Biochemist: The target is a tail protein from Gallibacterium: MTKVKTDNQKTVTLTTKIKRGENTITDIVINKPNVFALKGLKLVDVLNVDVDAITKLLPRVTSPALTEMEIKSLDIVDFTELATSVITFFIKPDQLETA

The starting antibody Fv, with heavy (HC) and light (LC) chains each numbered sequentially: VH: EVQLQQSGPELVKPGASVKMSCKASGYDFTIWIMHWVKQKPGQGLEWIGYIFAYEDDIKYNEKFKGKATLTSDKSSSTAYMELSSLTSEDSAVYYCARGPPFYYWGQGTLVTVSA VL: DIVMTQSPATLSVTPGDRVSLSCRASQSVYPHLHWYRQKSHESPRLLIKYISKSVSGIPSRFSGSGSGSDFTLSINSVEPEDVGVYYCQNSYSGKVTFGSGTKLEIK

Predicted complex (target, then binder):
């Protein structure tokens, strides 16, 4: 479930927890992408929810920072929630629902 | 409110070209991707390509390379599609749509190619 | 290229019926699967995005499910206004493909 909190952050609660040793990760904070987060990526690919582009972007903008391997192993519902939540930072608030 | 207003119907002869428009309003035209879709009478939807004005990025379905040419004008928030060397197989309704997912569609432009 | 196969081609139903429309992709289209309805003489209308996400303004009787390459649009109680052609649509590497369509008719 995605909650819109601030212009610079959004929190996504995963439906399938990520394990890191003895720890589990349930909540992911997505930070608004800056110029460095988009390095080597085309905005069109991000807006198209291209899996390769999103997999490269998410590690740069998540807290805790997810690895590409963790992202590739996500449940489809969780991947989609993370991807669509990132995209909302590129869209004016009155257009968010149609992204 | 978001609107995609397409140009009116075209009746054209084989071998000619036609250029149609899709005028966008109610949103920032440059940061949303505009697609074009063909639908022959009584048939399904066929993707032609897209144009993304922010990066000047254009992609075509291979089937339509050489047939369709996509352009845009940022100052008028208008996307254009030109179809060349028209044949009866080009007779269809042509839609512009913003997405994907395609939440907003134009009303369609009917092209009729008749000798 | 990805082939999108929809079945059945035509479905004749009675108002109140629960129906399921099938869409199969020739390969995984994760997560890019959206559903549209097109009524006669109208543009398509988005019903479900990203396999199962709801769309504002769409009646709750419409739901989507599926994974990998097999997807279903469900209508839990068909209404007369649901007559039309239903299309699934994917995206892969910026390319878009529509399914062949399922025509929903009222008996």
């Amino acid at each position: 479930m995605t909650k819109v909190k601030t212009d610079n952050q959004k929190t996504v609660t995963l439906t399938t927890k990520i394990k890191r040793g003895e720890n589990t990760i349930t909540d992911i904070v997505i930070n608004k992408p800056n110029v460095f987060a988009l390095k080597g990526l085309k905005l069109v690919d991000v807006l198209n929810v291209d899996v390769d582009a999103i997999t490269k972007l998410l590690p740069r903008v998540t807290s805790p920072a997810l690895t590409e391997m963790e992202i590739k192993s996500l449940d489809i519902v969780d991947f989609t929630e993370l991807a669509t939540s990132v995209i909302t930072f590129f869209i004016k608030p009155d257009q968010l629902e149609t992204a | 409110e978001v609107q995609l207003q397409q140009s009116g119907p075209e009746l054209v002869k084989p071998g000619a070209s036609v250029k149609m428009s899709c005028k966008a309003s109610g949103y920032d035209f440059t940061i949303w991707i505009m697609h074009w879709v063909k639908q022959k009478p009584g048939q399904g939807l066929e993707w032609i390509g897209y144009i993304f004005a922010y990066e000047d990025d254009i992609k075509y379905n291979e089937k339509f390379k050489g047939k369709a040419t996509l352009t845009s004008d940022k100052s008028s928030s208008t996307a254009y599609m030109e179809l060349s060397s028209l044949t009866s197989e080009d007779s269809a309704v042509y839609y512009c749509a913003r997405g994907p997912p395609f939440y907003y569609w134009g009303q369609g432009t009917l092209v009729t190619v008749s000798a | 290229d990805i082939v999108m196969t929809q079945s059945p081609a035509t479905l004749s139903v009675t108002p109140g019926d629960r129906v399921s429309l099938s869409c199969r992709a020739s390969q995984s289209v994760y997560p890019h699967l959206h559903w549209y309805r097109q009524k006669s003489h109208e543009s398509p209308r988005l019903l479900i995005k990203y396999i199962s996400k709801s769309v504002s303004g769409i009646p709750s009787r419409f739901s989507g499910s599926g994974s990998g390459s097999d997807f279903t649009l469900s209508i839990n109680s068909v209404e007369p206004e649901d007559v039309g052609v239903y299309y699934c649509q994917n995206s892969y590497s910026g390319k878009v493909t529509f399914g062949s369509g399922t025509k929903l008719e009222i008996k």

Structural biologist: Every structure and effect on binding here is predicted, not measured.

Biochemist: What does HC Glu55Arg do?

Structural biologist: It is inferior by the score. In CDR-H2, glutamate lies against target Lys42 and hydrogen-bonds to the backbone of Leu43 and Val44. Arginine yields no reliable pose, probably because it cannot accept those bonds and brings positive charge near the lysine.

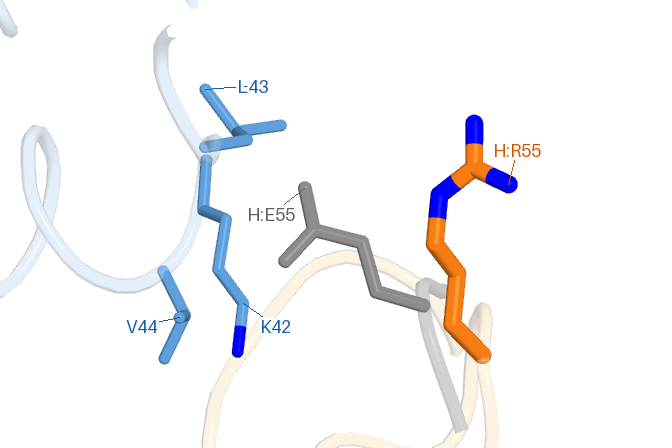
HC Glu55Arg overlaid on the parent pose near target Lys42, Leu43 and Val44, with the old side chain gray, the new orange and the target blue. Here and below, any dashes link polar atoms that lie close in one sampled model; the text follows the consensus of the predictions, so the two can differ.

Biochemist: And HC Phe52Tyr + Arg98Tyr?

Structural biologist: Also inferior, with uncertain placement. Phe52 rests on target Leu43, Val44 and Leu47, a greasy patch that may dislike a hydroxyl. Arg98, in CDR-H3, hydrogen-bonds to target Gln95 and Thr98. Either change could be responsible.

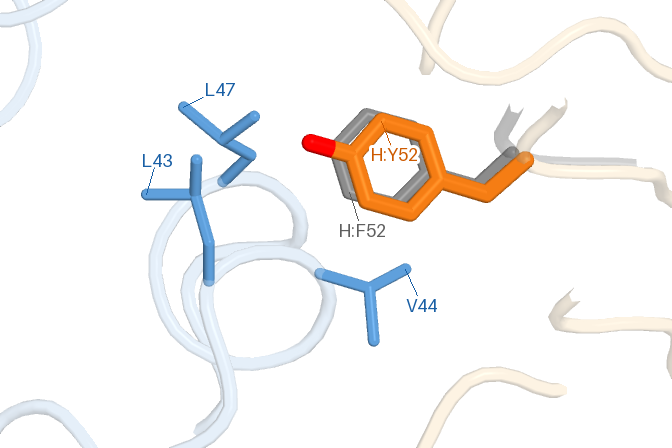
HC Phe52Tyr overlaid on the parent pose near target Leu43, Val44 and Leu47.

Biochemist: What about HC Gly26Thr + LC Tyr30Glu + LC Pro31Leu?

Structural biologist: Far superior by the score, so this becomes the parent sequence. In CDR-L1, Leu31 keeps proline's contacts with target Ile76 and Phe79 and adds Val49 and Thr80, plausibly filling that hydrophobic surface better. Glu30 trades tyrosine's Ile76 and Phe79 contacts for Val51, while Thr26 makes no stable contact. Credit cannot be divided among them.

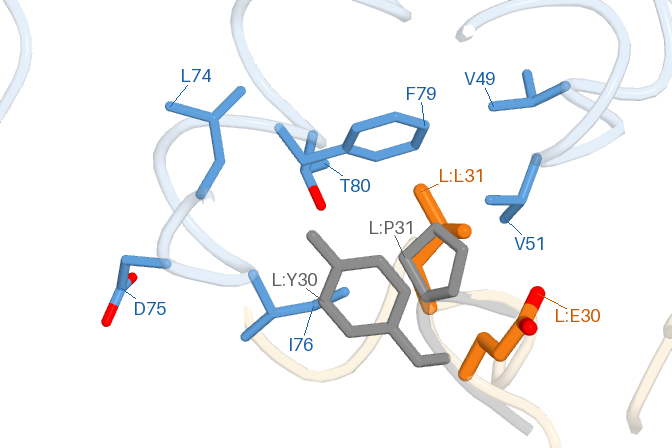
LC Pro31Leu and Tyr30Glu with target Val49, Val51, Ile76, Phe79 and Thr80.

Biochemist: How does HC Arg98Thr fare?

Structural biologist: It is far inferior and has no dependable pose. Arg98 now only grazes target Gln95, so contacts don't explain this; it may support its own loop.

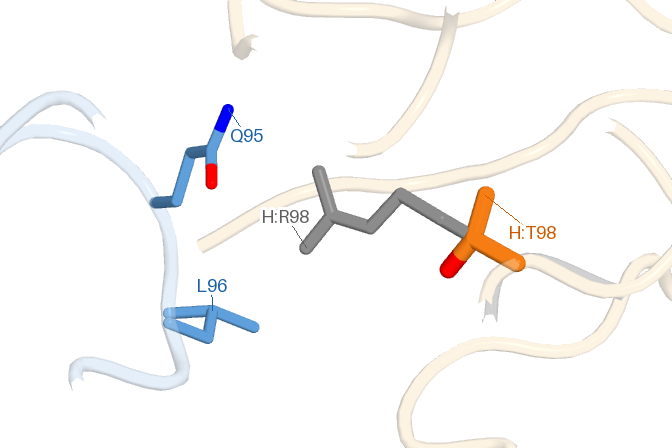
HC Arg98Thr overlaid on the parent pose near target Gln95 and Leu96.

Biochemist: Next, LC Glu30Ala + His32Phe + Lys53Tyr?

Structural biologist: By the score, far inferior, with no convincing placement. Phenylalanine cannot reproduce His32's hydrogen bond to the target Val49 backbone, tyrosine cannot form Lys53's salt bridge with target Glu81, and alanine has less reach toward Val51. Any could matter.

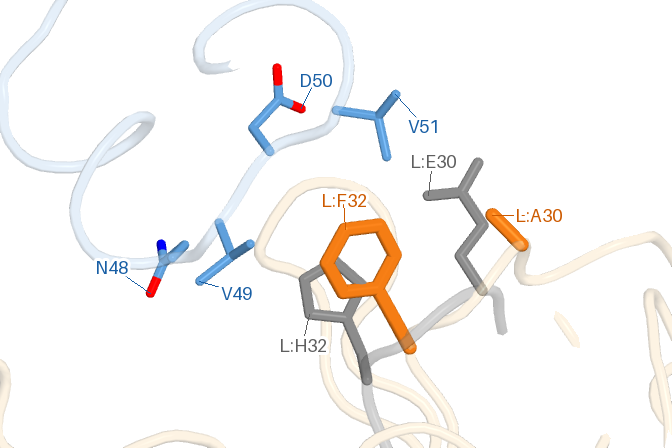
LC His32Phe and Glu30Ala with target Asn48, Val49, Asp50 and Val51.

Biochemist: And HC Asp57Glu + Arg98Leu?

Structural biologist: The pair is far inferior, its pose unresolved. Glutamate keeps the charge that pairs Asp57 with target Lys42, so I suspect the loss of Arg98, which is costly alone.

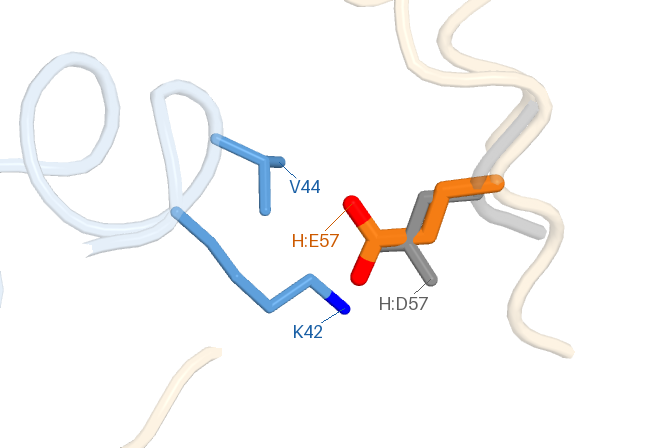
HC Asp57Glu overlaid on the parent pose near target Lys42 and Val44.

Biochemist: What happens with HC Tyr103Ala + LC Tyr92Lys?

Structural biologist: The score rates it superior, making it the parent sequence. Ala103 still touches target Glu97, and LC position 92 has no stable contact either way. HC Pro101 gains target Thr98, while HC Glu1 and Tyr104 gain hydrogen bonds to target Asp94. Less bulk may let CDR-H3 settle, though neither change is isolated.

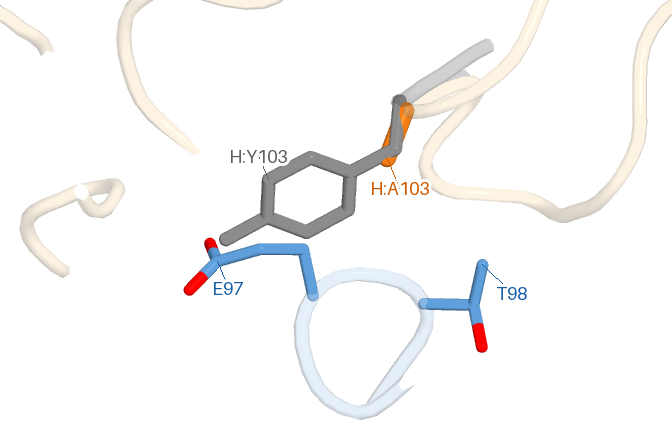
HC Tyr103Ala with target Glu97 and Thr98.

Biochemist: Then HC Glu55Arg + Tyr104Trp?

Structural biologist: Far inferior, without a trustworthy pose. Glu55's backbone partners again lose their acceptor, and tryptophan lacks the hydroxyl with which Tyr104 presumably bonds to the target Asp94 backbone.

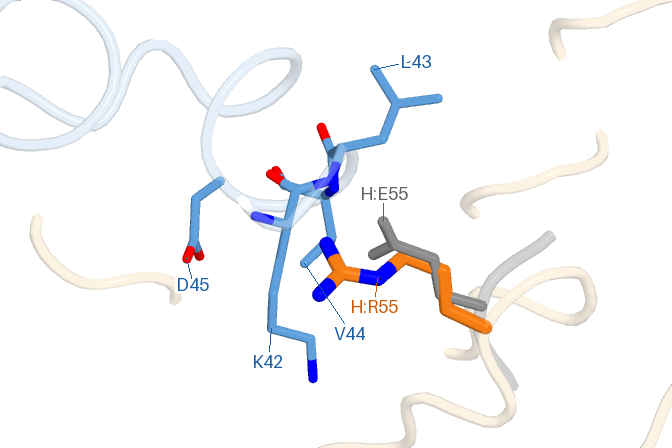
HC Glu55Arg overlaid on the parent pose near target Lys42, Leu43, Val44 and Asp45.

Biochemist: How about HC Thr26Ser + LC Ser56Asn?

Structural biologist: This round is inferior by the score. Asn56 adds contacts with target Glu97, but Thr26's hydrogen bond to target Gln95, present in this parent, becomes a backbone bond with serine. Nearby, HC Asp28 loses target Lys92 and HC Trp32 loses Gln95, suggesting that CDR-H1 shifts.

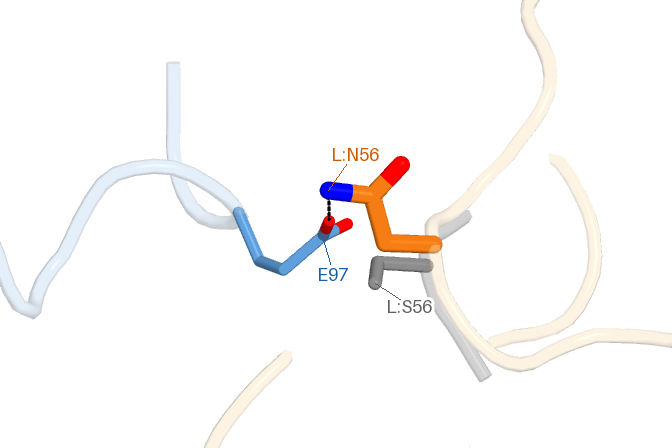
LC Ser56Asn with target Glu97.

Biochemist: And HC Ile31Met + HC Asp57Ala + LC Lys95Leu?

Structural biologist: The score is about level, so the parent sequence stays. Met31 packs against target Leu43 and Phe90, where isoleucine only brushes Leu47 and Phe90. Ala57 gives up the salt bridge to target Lys42, and LC position 95 remains without stable contact. The effects could cancel or all be small.

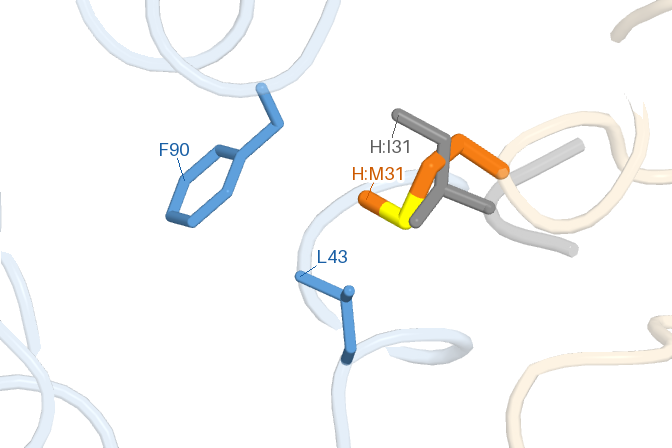
HC Ile31Met with target Leu43 and Phe90.

Biochemist: What of HC Tyr50Phe + LC Gly94Asp?

Structural biologist: It comes out inferior. Phe50 preserves tyrosine's contact with target Val44. Asp94, in CDR-L3, gains a hydrogen bond to target Asn48 but sits near target Asp45, so repulsion may outweigh the gain.

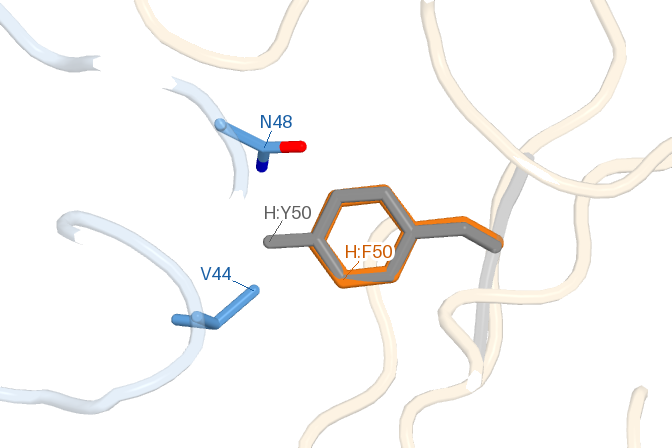
HC Tyr50Phe with target Val44 and Asn48.

Biochemist: LC Glu30Arg?

Structural biologist: Far inferior by the score, with no settled pose. Glutamate's only clear contact is with uncharged target Val51, which doesn't explain such sensitivity.

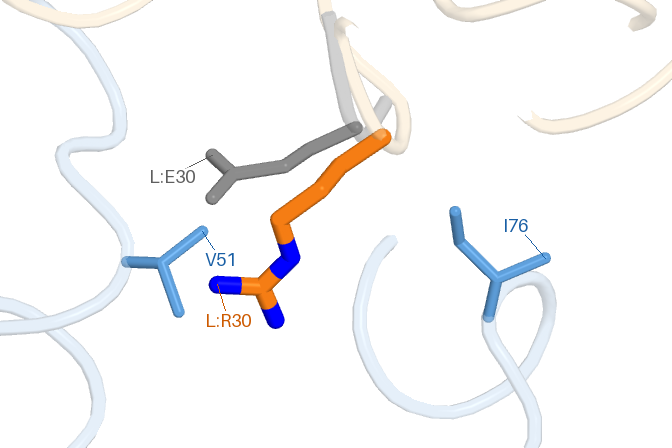
LC Glu30Arg overlaid on the parent pose near target Val51 and Ile76.

Biochemist: What does HC Tyr50Ile + Tyr104Gln give?

Structural biologist: A far inferior design. Ile50 only skims target Val44. Gln104 loses tyrosine's packing on target Gln95 and its bond to the Asp94 backbone, and hardly reaches Thr98. One or both sites probably need a broad ring.

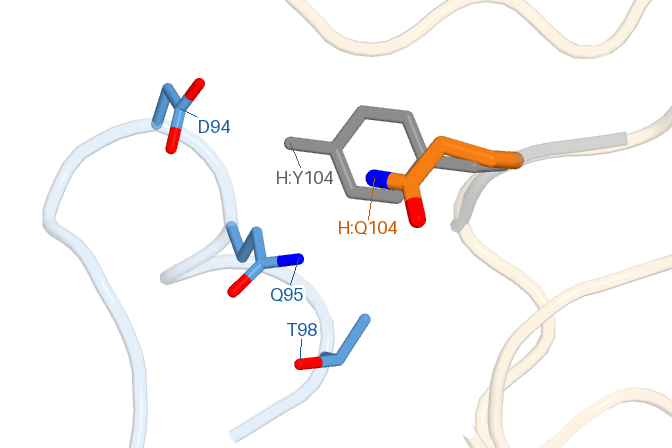
HC Tyr104Gln with target Asp94, Gln95 and Thr98.

Biochemist: And reverting with HC Thr26Gly?

Structural biologist: The reversion is inferior. Glycine bonds to target Gln95 only through its backbone, while HC Val2 loses Gln95 and HC Asp28 loses target Lys92. Taken with the serine result, this suggests that threonine's branched side chain steadies CDR-H1.

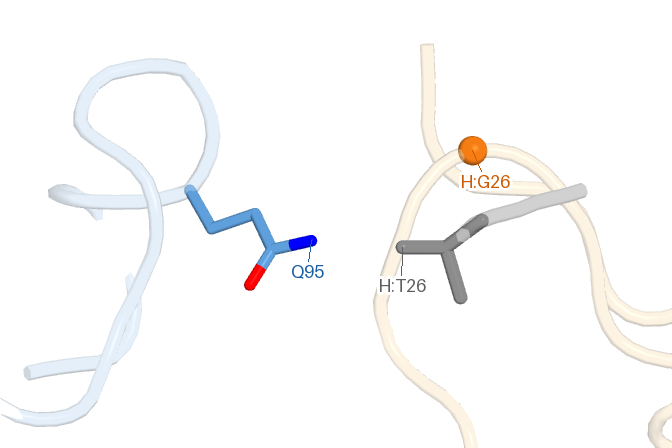
HC Thr26Gly with target Gln95.

Biochemist: What about HC Asp57Ala alone?

Structural biologist: It is essentially tied by the score and is not kept. The salt bridge to target Lys42 disappears, leaving a faint touch on Val44. That bridge seems dispensable, perhaps because water competes for both charges.

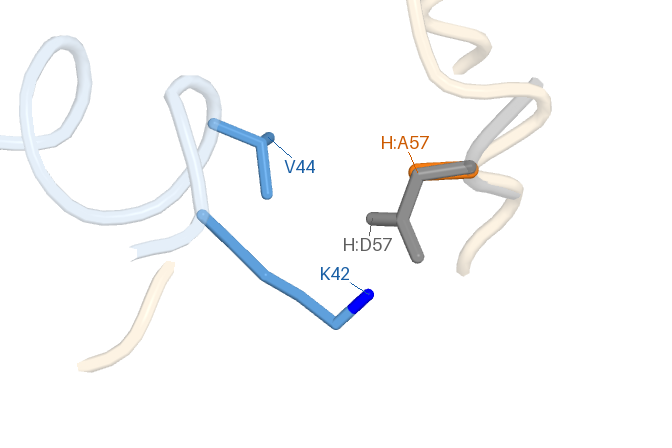
HC Asp57Ala with target Lys42 and Val44.

Biochemist: Now HC Asp28Gly + LC Gly94Asp?

Structural biologist: The score marks it far inferior, and its placement is uncertain. Glycine removes Asp28's packing and salt bridge with target Lys92, while LC Asp94 may again repel target Asp45. Both could contribute.

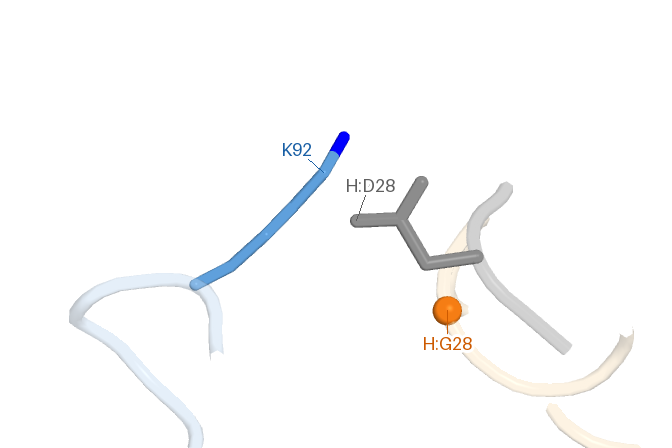
HC Asp28Gly overlaid on the parent pose near target Lys92.

Biochemist: How does HC Trp32Gly do?

Structural biologist: It is superior by the score and becomes the parent sequence. Tryptophan's packing and hydrogen bond with target Gln95 go, but HC Val2 gains a backbone-to-backbone bond with target Asp94, and HC Tyr104 now bonds to the backbone of target Leu96 and Glu97. Removing the bulky ring apparently lets this target segment fit more closely.

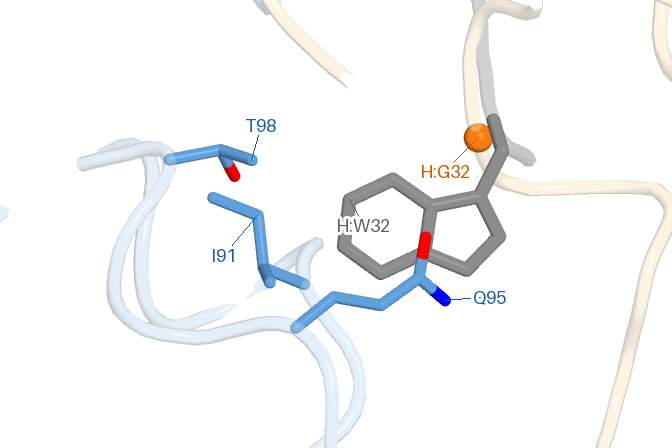
HC Trp32Gly with target Ile91, Gln95 and Thr98.

Biochemist: And HC Ala103Tyr + LC Glu30Ser?

Structural biologist: Far inferior, with no credible pose. Tyrosine restores bulk beside target Glu97, and serine shortens the side chain touching target Val51. Earlier designs accommodate Tyr103, so losing Glu30 is suspect, though not isolated here.

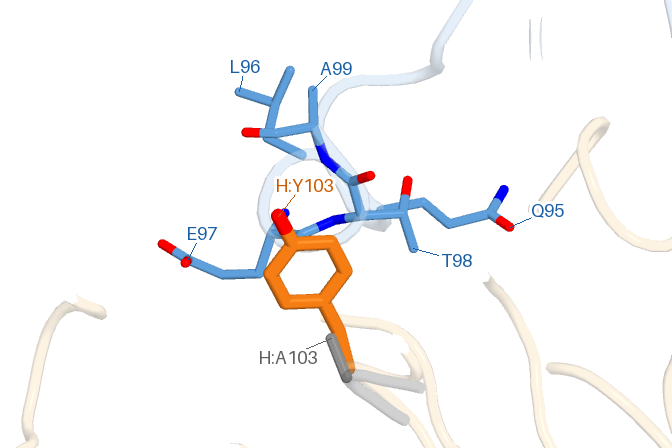
HC Ala103Tyr overlaid on the parent pose near target Gln95 through Ala99.

Biochemist: Which design is best overall?

Structural biologist: The one carrying HC Gly26Thr + Trp32Gly + Tyr103Ala and LC Tyr30Glu + Pro31Leu + Tyr92Lys. It is far superior to the start by the score, with a confidently predicted interface: VH: EVQLQQSGPELVKPGASVKMSCKASTYDFTIGIMHWVKQKPGQGLEWIGYIFAYEDDIKYNEKFKGKATLTSDKSSSTAYMELSSLTSEDSAVYYCARGPPFAYWGQGTLVTVSA VL: DIVMTQSPATLSVTPGDRVSLSCRASQSVELHLHWYRQKSHESPRLLIKYISKSVSGIPSRFSGSGSGSDFTLSINSVEPEDVGVYYCQNSKSGKVTFGSGTKLEIK

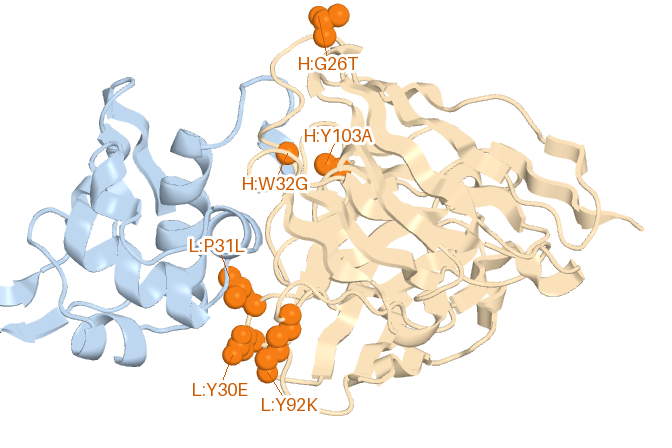
The final complex, with the target pale blue, the binder pale orange and changed side chains as orange spheres.

Biochemist: So what does this target want from a binder?

Structural biologist: The predictions favor covering two hydrophobic patches: target Leu43, Val44 and Leu47 with the rings of HC Tyr50 and Phe52, and target Val49, Ile76 and Phe79 with LC Leu31. Around them, the favored design has HC Glu55 and LC His32 bonding to target backbone, HC Asp28 pairing with target Lys92, and LC Lys53 with target Glu81.

Along target Asp94 to Ala99, they favor hydrogen bonds and room: tyrosine at HC 104, threonine at HC 26, glycine at HC 32 and perhaps alanine at HC 103. HC Arg98 and LC Glu30 appear worth keeping despite modest contacts, whereas HC Asp57 looks optional. They disfavor arginine at HC 55 or LC 30, and probably an acid at LC 94, beside target Asp45.